User: How does a binder grip a helical surface that mixes exposed tryptophans, small polar side chains and acidic groups? The target is a pectinesterase inhibitor domain-containing protein from Pentapetalae, and the design is an 86-residue minibinder.

Target: MARHPFSKTPKDLAQAAVKVSLSRAKRVSNYLAQVSEAKDLKISKRQRGALSDCVEQISESVEELRQTLSELTHLRVETFRWQMSNAETWASAALTYEDTCLDGFQGVDGKELKSDVKRKIRNVGKVTSNALYMINRLDESRGKA

Starting binder: SSRRERRRRARAAIKVIREVMRIIAELSSVSSSEAKRLAAELFSAIAQENQALDPSDPADQRFMEALEFLKQQLIAFLSENGLLRF

A model of the two together, with the target as the first chain:
């Protein structure tokens, strides 16, 4: 049976998933920065603190996802085991920061802004979780050679 | 790498491993929100230390294995306590 000309390898899938996660995290980071700097928002002191924390936490997630992608784009046969372990660790840090940001809005008064912010952060978490899944599948594929 | 460089890396790795171990032991004593925040910082510290080690050096490989064990303990803690799904 002939291969599809654009079929994805496990490495291609992991890189693509991390790129999606990184792109989404960057967009959310920009969104949070804009919302955080808006002077006409009717938000509580607690909401403003949660927003400020998330700006920092999503910024950390972006950096961890950059490190994840760097590992996946520079894989070497000699160091594959260690690079995949490190990619998993960077992606786990990213996912955990994203979830911590989301948790920061629990118990805060509900408003349109809070719901929109939570939805965007939850989405980043889902794509980062998928990226971590693809990293684990790539790590598992080493034994097939 | 020189003998002095290997000793510097070893001291740094031991310090990180000890500090990560100490904080992991404290995770059940703090709020769920604080435990999660600390876990994110620990994952980052583990990855940064792994990046500083030389994967061709047998002593560094042992440190990398210890850091991997600590990573797995973090994952287990978050999963078993329902704090995060991996």
């Amino acid at each position: 049976m002939a291969r599809h000309p654009f079929s994805k390898t496990p490495k291609d899938l992991a890189q693509a998933a991390v790129k999606v996660s990184l792109s989404r995290a960057k967009r959310v980071s920009n969104y949070l920065a804009q919302v955080s700097e808006a002077k006409d928002l009717k938000i509580s002191k607690r909401q403003r603190g949660a927003l400020s924390d998330c700006v920092e936490q999503i910024s950390e997630s972006v950096e961890e996802l950059r490190q994840t992608l760097s590992e996946l784009t520079h894989l070497r046969v000699e160091t594959f085991r260690w690079q995949m372990s490190n990619a998993e660790t960077w992606a786990s840090a990213a996912l955990t920061y994203e979830d911590t940001c989301l948790d920061g809005f629990q118990g805060v008064d509900g408003k349109e802004l809070k719901s929109d912010v939570k939805r965007k952060i939850r989405n980043v978490g889902k794509v980062t979780s998928n990226a971590l899944y693809m990293i684990n599948r790539l790590d598992e594929s080493r034994g097939k050679a | 790498s020189s003998r002095r460089e290997r000793r510097r890396r070893a001291r740094a790795a031991i310090k990180v491993i000890r500090e990560v171990m100490r904080i992991i032991a404290e995770l059940s004593s703090v709020s769920s929100s604080e435990a999660k925040r600390l876990a994110a910082e620990l994952f980052s510290a583990i990855a940064q230390e792994n990046q500083a080690l030389d994967p061709s050096d047998p002593a560094d490989q042992r440190f990398m294995e210890a850091l991997e064990f600590l990573k797995q303990q973090l994952i287990a803690f978050l999963s078993e306590n329902g704090l995060l799904r991996f």

Reply: It has to cover the rings while leaving the polar groups either water or a bonding partner. Every structure and outcome here is computed, with no binding measurements behind it. Substitutions are always in the binder, and each mutant is compared with the parent, the best design so far.

User: Lys36 forms salt bridges with target Asp99 and Asp103, and Gln48 rests against target Trp90. In what direction, if any, would Lys36→Ile + Gln48→Lys move binding?

Reply: Downward, by prediction. Lys48 still meets target Trp90 and Ile36 touches target Asp99 and Thr100, but the salt bridges go, as do the contacts of binder Leu84. A new hydrogen bond from binder Ser33 to target Asp103 apparently cannot compensate.

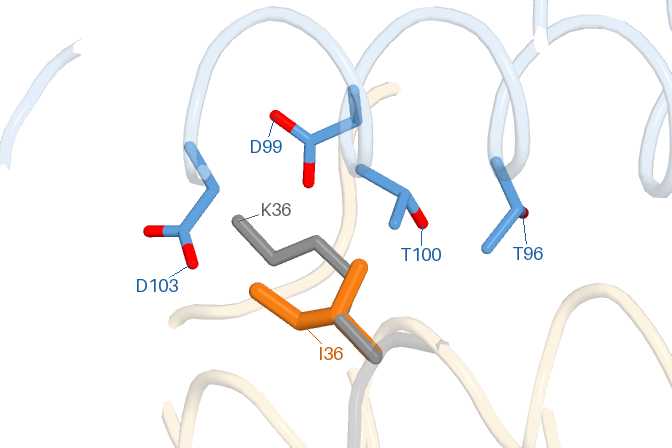
Lys36→Ile beside target Asp99, Thr100 and Asp103, with the old side chain gray, the new one orange and target residues blue. Dashes in these pictures mark polar contacts in a single prediction; the text follows the consensus of the predictions, so the two can differ.

User: Ile46 leans on target Thr89, and Asn50 grazes target Asn86. Quick check on Ile46→Leu + Asn50→Leu: gain, loss, or wash?

Reply: A predicted loss. Leu50 reaches target Thr89, but Leu46 hardly does, and binder Phe43 loses touch with it. The packing around that threonine may suffer, though neither substitution is isolated.

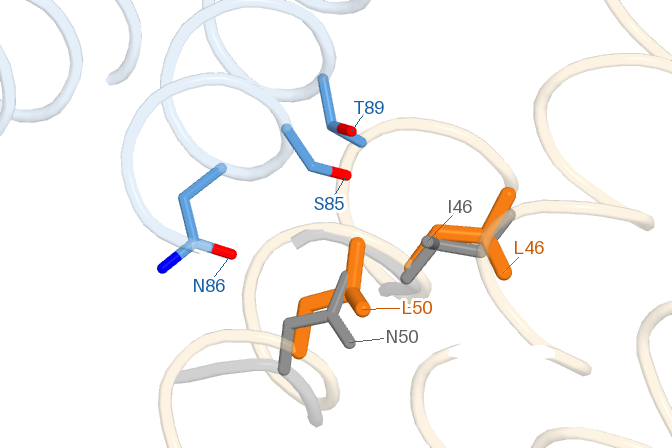
Ile46→Leu + Asn50→Leu near target Ser85, Asn86 and Thr89.

User: Ala66, in helix 3, has no steady target contact. Does Ala66→Gly tend to improve or spoil binding?

Reply: It seems to do neither in the model, so the parent stays. Gly66 makes no steady contact either, which probably explains the tolerance.

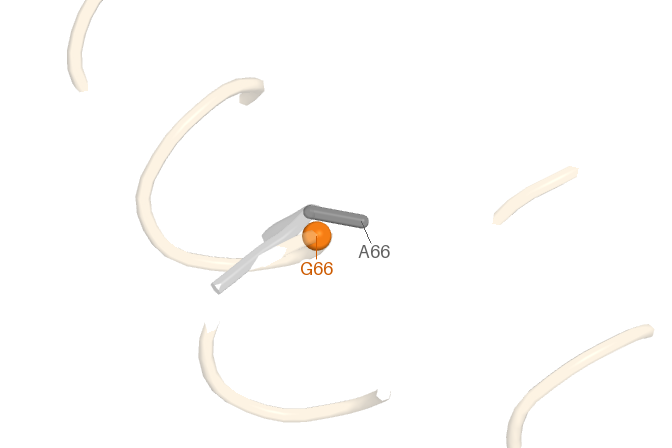
Ala66→Gly, with no target residue near enough to draw.

User: Glu65 pairs with target Arg81 and touches target Trp82. Glu68 hydrogen-bonds to target Ser85, near the like-charged target Glu88. In which direction does Glu65→Leu + Glu68→Lys push binding?

Reply: Steeply downward, the prediction says, and the mutant cannot be placed reliably. Leucine cannot form the salt bridge, which may outweigh any relief of repulsion at position 68.

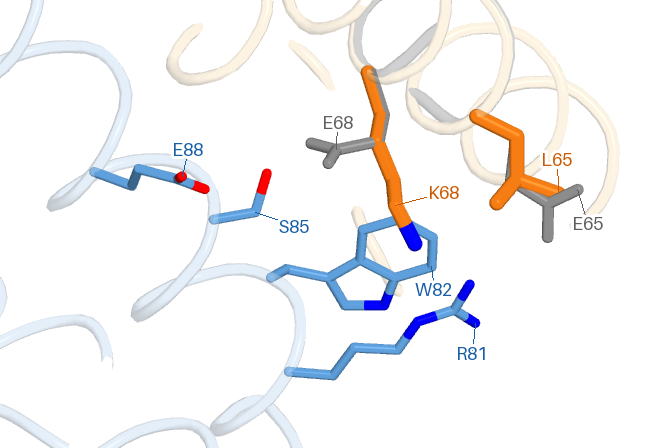
Glu65→Leu + Glu68→Lys laid onto the parent's pose, with target Arg81, Trp82, Ser85 and Glu88.

User: Take those glutamates again, plus the terminal Phe86, which lies against target Ser92 and Leu132. Is Glu65→His + Glu68→Gln + Phe86→Tyr expected to keep, gain or lose binding?

Reply: It is expected to lose a great deal, with no dependable arrangement of the complex. Removing the charge opposite target Arg81 is again a suspect, but the other substitutions could contribute.

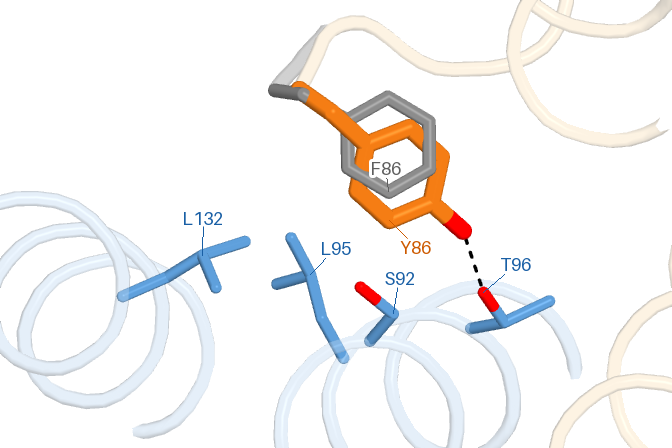
Phe86→Tyr with target Ser92, Leu95, Thr96 and Leu132.

User: Lys71, in helix 3, hydrogen-bonds to target Ser85 and Thr89 and forms a salt bridge with target Glu88. Which way, if any, would Lys71→Arg move binding?

Reply: Far downward in the prediction, leaving the docking uncertain. The charge is unchanged, so geometry probably matters: lysine's compact ammonium group may fit among these partners where a broad, flat guanidinium cannot.

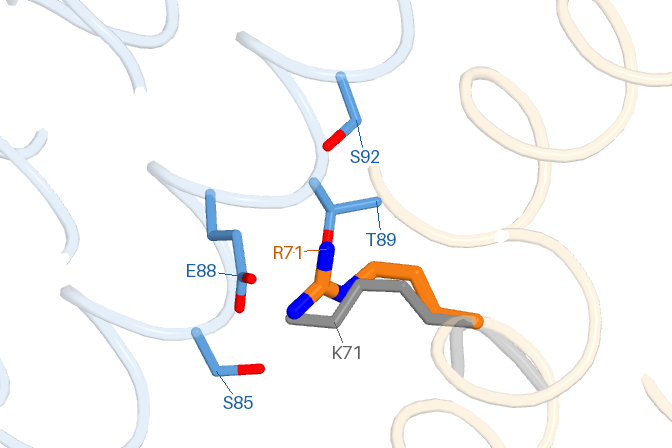
Lys71→Arg laid onto the parent's pose, with target Ser85, Glu88 and Thr89.

User: Ala47, in helix 2, sits against target Thr89 and Trp90. Ala47→Ile: gain, loss, or wash?

Reply: A large predicted loss, with no trustworthy placement. The helices likely approach too closely here for a branched side chain.

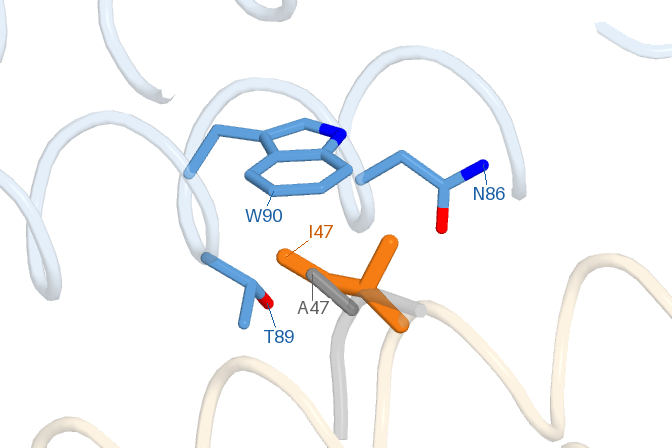
Ala47→Ile beside target Asn86, Thr89 and Trp90.

User: Gln72 only brushes target Glu88, while Phe86 meets target Ser92 and Leu132. Would Gln72→Pro + Phe86→Val improve or spoil binding?

Reply: It is predicted to spoil it badly, and no contacts can be read with confidence. Proline lacks the backbone NH needed within helix 3, and valine offers less surface than phenylalanine. Either could be responsible.

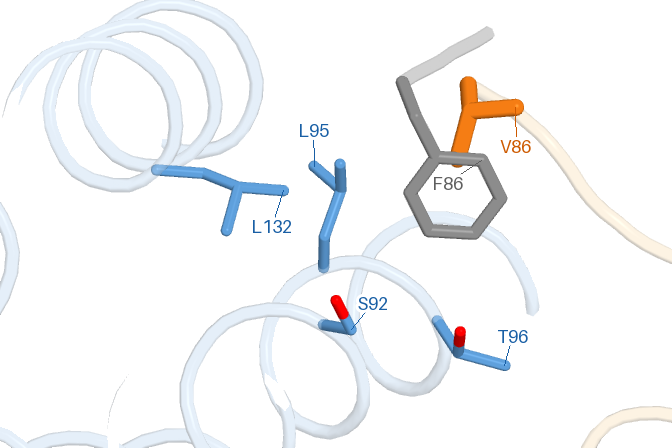
Phe86→Val with target Ser92, Leu95, Thr96 and Leu132.

User: Glu19 has no steady target contact, Glu41 skims target Tyr97, and Phe43 covers target Thr89, Ser92 and Ala93. Where does Glu19→Lys + Glu41→Lys + Phe43→Trp push binding?

Reply: Sharply downward in the model, which finds no convincing fit. Tryptophan may be too large for the phenylalanine's place, though the charge reversals cloud that reading.

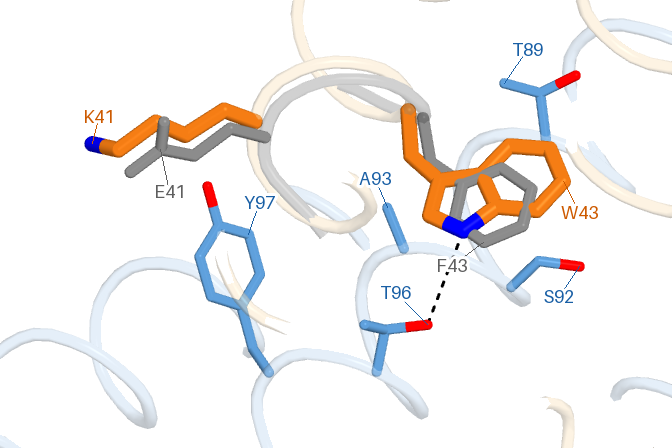
Glu41→Lys + Phe43→Trp near target Thr89, Ser92, Ala93 and Tyr97.

User: Back at the alanine facing target Thr89 and Trp90, should Ala47→Leu keep, gain or lose binding?

Reply: A heavy loss is expected, again without a reliable complex. Leucine branches farther from the backbone and suits helices well, so bulk itself looks like the problem.

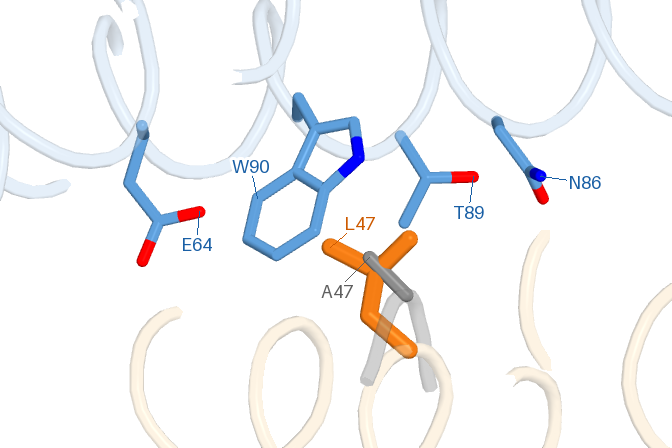
Ala47→Leu among target Glu64, Asn86, Thr89 and Trp90.

User: Gln51, in helix 2, hydrogen-bonds to target Gln67. In what direction, if any, would Gln51→Ser move binding?

Reply: Upward, by prediction, and this mutant becomes the parent. Ser51 bonds to target Asn86 instead. A short side chain has less freedom to give up on bonding, which may explain the advantage.

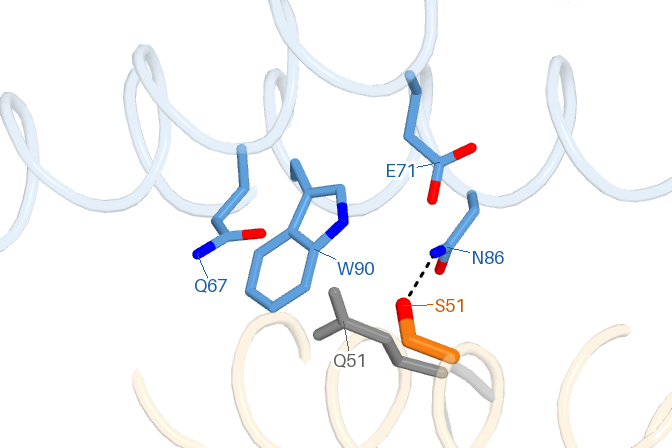
Gln51→Ser with target Gln67, Glu71, Asn86 and Trp90.

User: In this parent, Glu41 grazes target Tyr97, Ala47 meets target Thr89 and Trp90, and Glu65 lies on target Trp82. Glu41→Gln + Ala47→Val + Glu65→Met: gain, loss, or wash?

Reply: A large computed loss. Val47 adds contact with target Asn86, binder Ser51 loses its bond to that residue, and Met65 scarcely reaches target Trp82. Crowding at position 47 would agree with the isoleucine and leucine results, but valine is not tested alone.

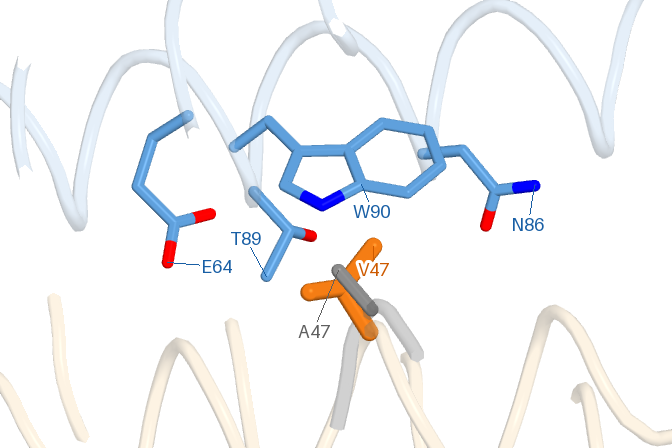
Ala47→Val among target Glu64, Asn86, Thr89 and Trp90.

User: Phe43 covers target Thr89, Ser92 and Ala93, and Gln61 now just brushes target Trp82. Does Phe43→Leu + Gln61→Arg tend to improve or spoil binding?

Reply: It tends to spoil it in the model. Leu43 keeps the same partners, and Arg61 finds no steady one. Binder Ile46, Gln48 and Ser51 all lose contacts, suggesting that helix 2 sits less snugly.

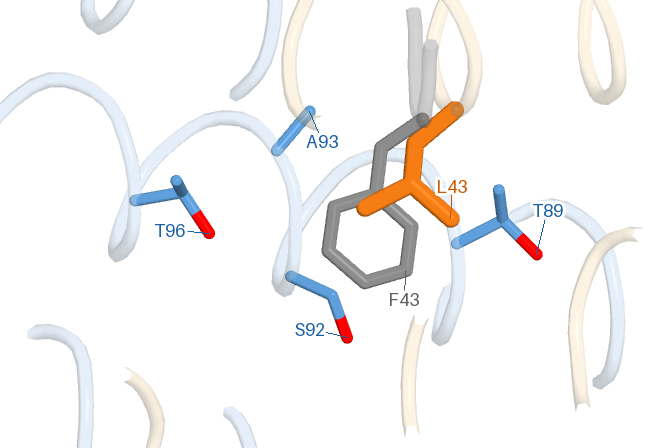
Phe43→Leu beside target Thr89, Ser92, Ala93 and Thr96.

User: Glu41 skims target Tyr97, Leu42 has no steady contact, and Asn50 hardly reaches target Trp82 and Asn86. In which direction does Glu41→Lys + Leu42→Ala + Asn50→Ser push binding?

Reply: Upward, as modelled, and all three carry forward. Ser50 hydrogen-bonds to target Asn86, while binder Ser51 lets go of it. Lys41 and Ala42 gain no contacts. Since the bond merely changes hands, the contacts do not clearly explain the gain.

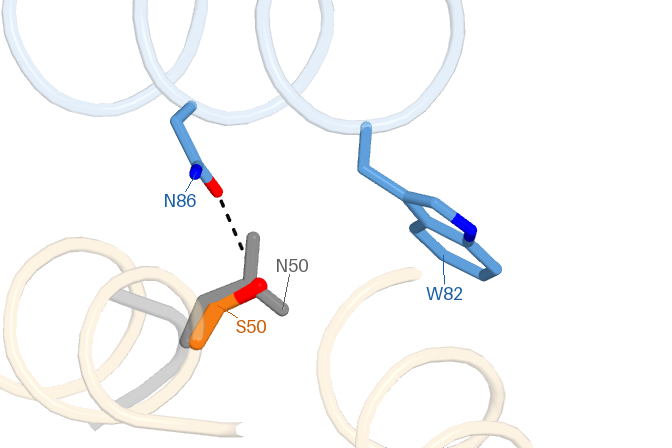
Asn50→Ser beside target Trp82 and Asn86.

User: Ser50 now bonds to target Asn86, and Glu68 still bonds to target Ser85 near target Glu88. Is Ser50→Tyr + Glu68→Asp expected to keep, gain or lose binding?

Reply: It is expected to gain, and becomes the parent. Tyr50 lies against target Trp82 and Asn86, and that asparagine bonds to binder Ser51 and the backbone of binder Ala47. Asp68 keeps the bond to target Ser85 without the close approach to target Glu88. Aromatic packing and reduced repulsion may both help, in unknown proportions.

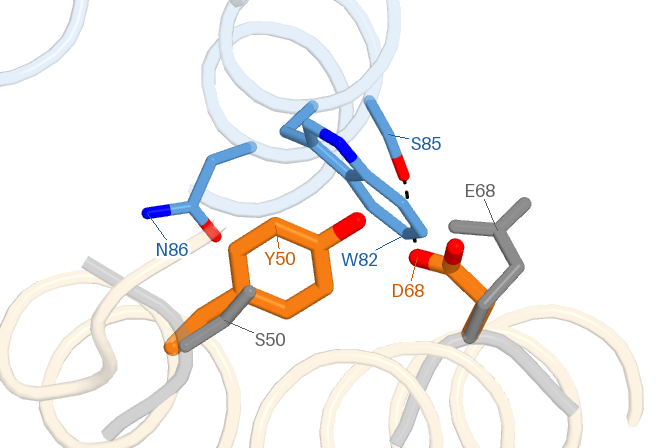
Ser50→Tyr + Glu68→Asp with target Trp82, Ser85 and Asn86.

User: Glu26, in helix 1, has no steady contact, Tyr50 rests on target Trp82 and Asn86, and Ser51 bonds to the latter. Which way, if any, would Glu26→Arg + Tyr50→Asn + Ser51→Gln move binding?

Reply: Downward, by prediction. Asn50 bonds to target Asn86, and Gln51 returns to target Gln67 and touches target Trp90. The ring against target Trp82 is gone, however, as is a bond from binder Ser44 to target Glu64. Those losses plausibly outweigh the replacements.

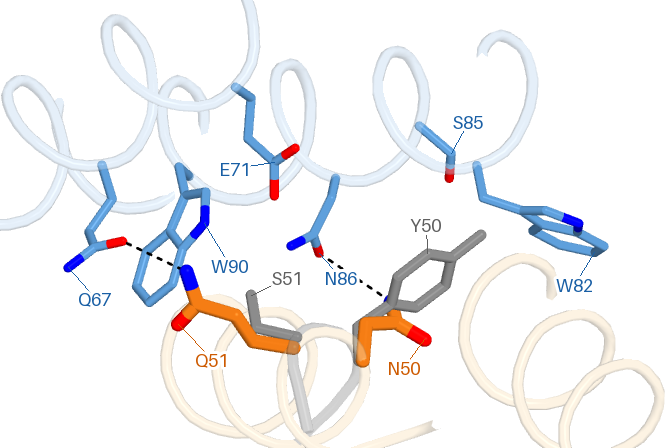
Tyr50→Asn + Ser51→Gln with target Gln67, Trp82, Asn86 and Trp90.

User: Phe43 still covers target Thr89, Ser92 and Ala93. Phe43→Leu alone: gain, loss, or wash?

Reply: A large predicted loss. Leu43 touches the same residues and binder Leu78 gains target Thr96, but binder Leu84 leaves target Thr96 and Asp99, and binder Lys71 loses its packing against target Glu88. A flat ring probably fills the space over these small side chains better than leucine does.

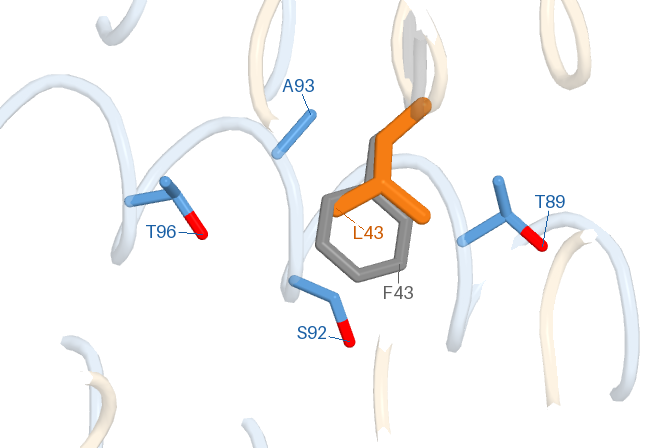
Phe43→Leu with target Thr89, Ser92, Ala93 and Thr96.

User: Which design comes out best, and what does this target want from a binder?

Reply: The best carries Glu41→Lys + Leu42→Ala + Asn50→Tyr + Gln51→Ser + Glu68→Asp. It is predicted to be far better than the start, with a confidently modelled interface.

Final binder: SSRRERRRRARAAIKVIREVMRIIAELSSVSSSEAKRLAAKAFSAIAQEYSALDPSDPADQRFMEALDFLKQQLIAFLSENGLLRF

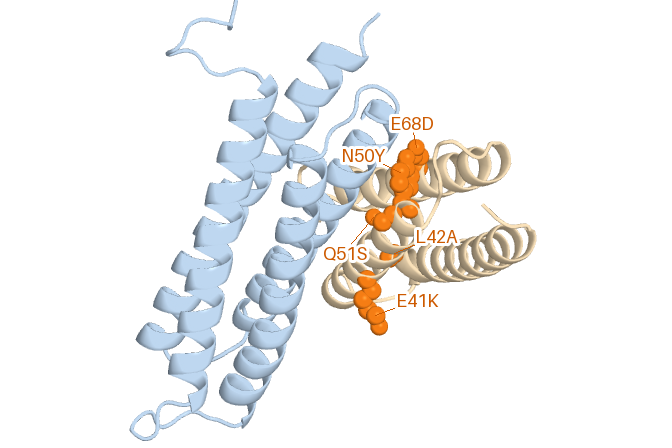
The final complex, with the target pale blue, the binder pale orange and side chains that differ from the start as orange spheres.

The predictions favor an interface carried by binder helices 2 and 3. At its center they favor phenylalanine at 43, over target Thr89, Ser92 and Ala93, and a small alanine at 47, against target Thr89 and Trp90. Nearby they favor a short hydrogen-bonding serine at 51 for target Asn86. Tyrosine at 50, on target Trp82, and aspartate at 68, bonded to target Ser85, are supported as a pair.

They also favor lysine specifically at 71, between target Ser85, Glu88 and Thr89. Binder Lys36 opposite target Asp99 and Asp103, binder Glu65 opposite target Arg81, and the binder's Leu84 and Phe86 tail look worth keeping, though none is tested alone.

The predictions argue against added bulk at 47, leucine at 43 and arginine at 71, and less directly against tryptophan at 43 or proline within helix 3. Even a conservative substitution can be costly at the center of this interface, so they favor keeping those shapes and refining the edge around target Trp82 and Asn86.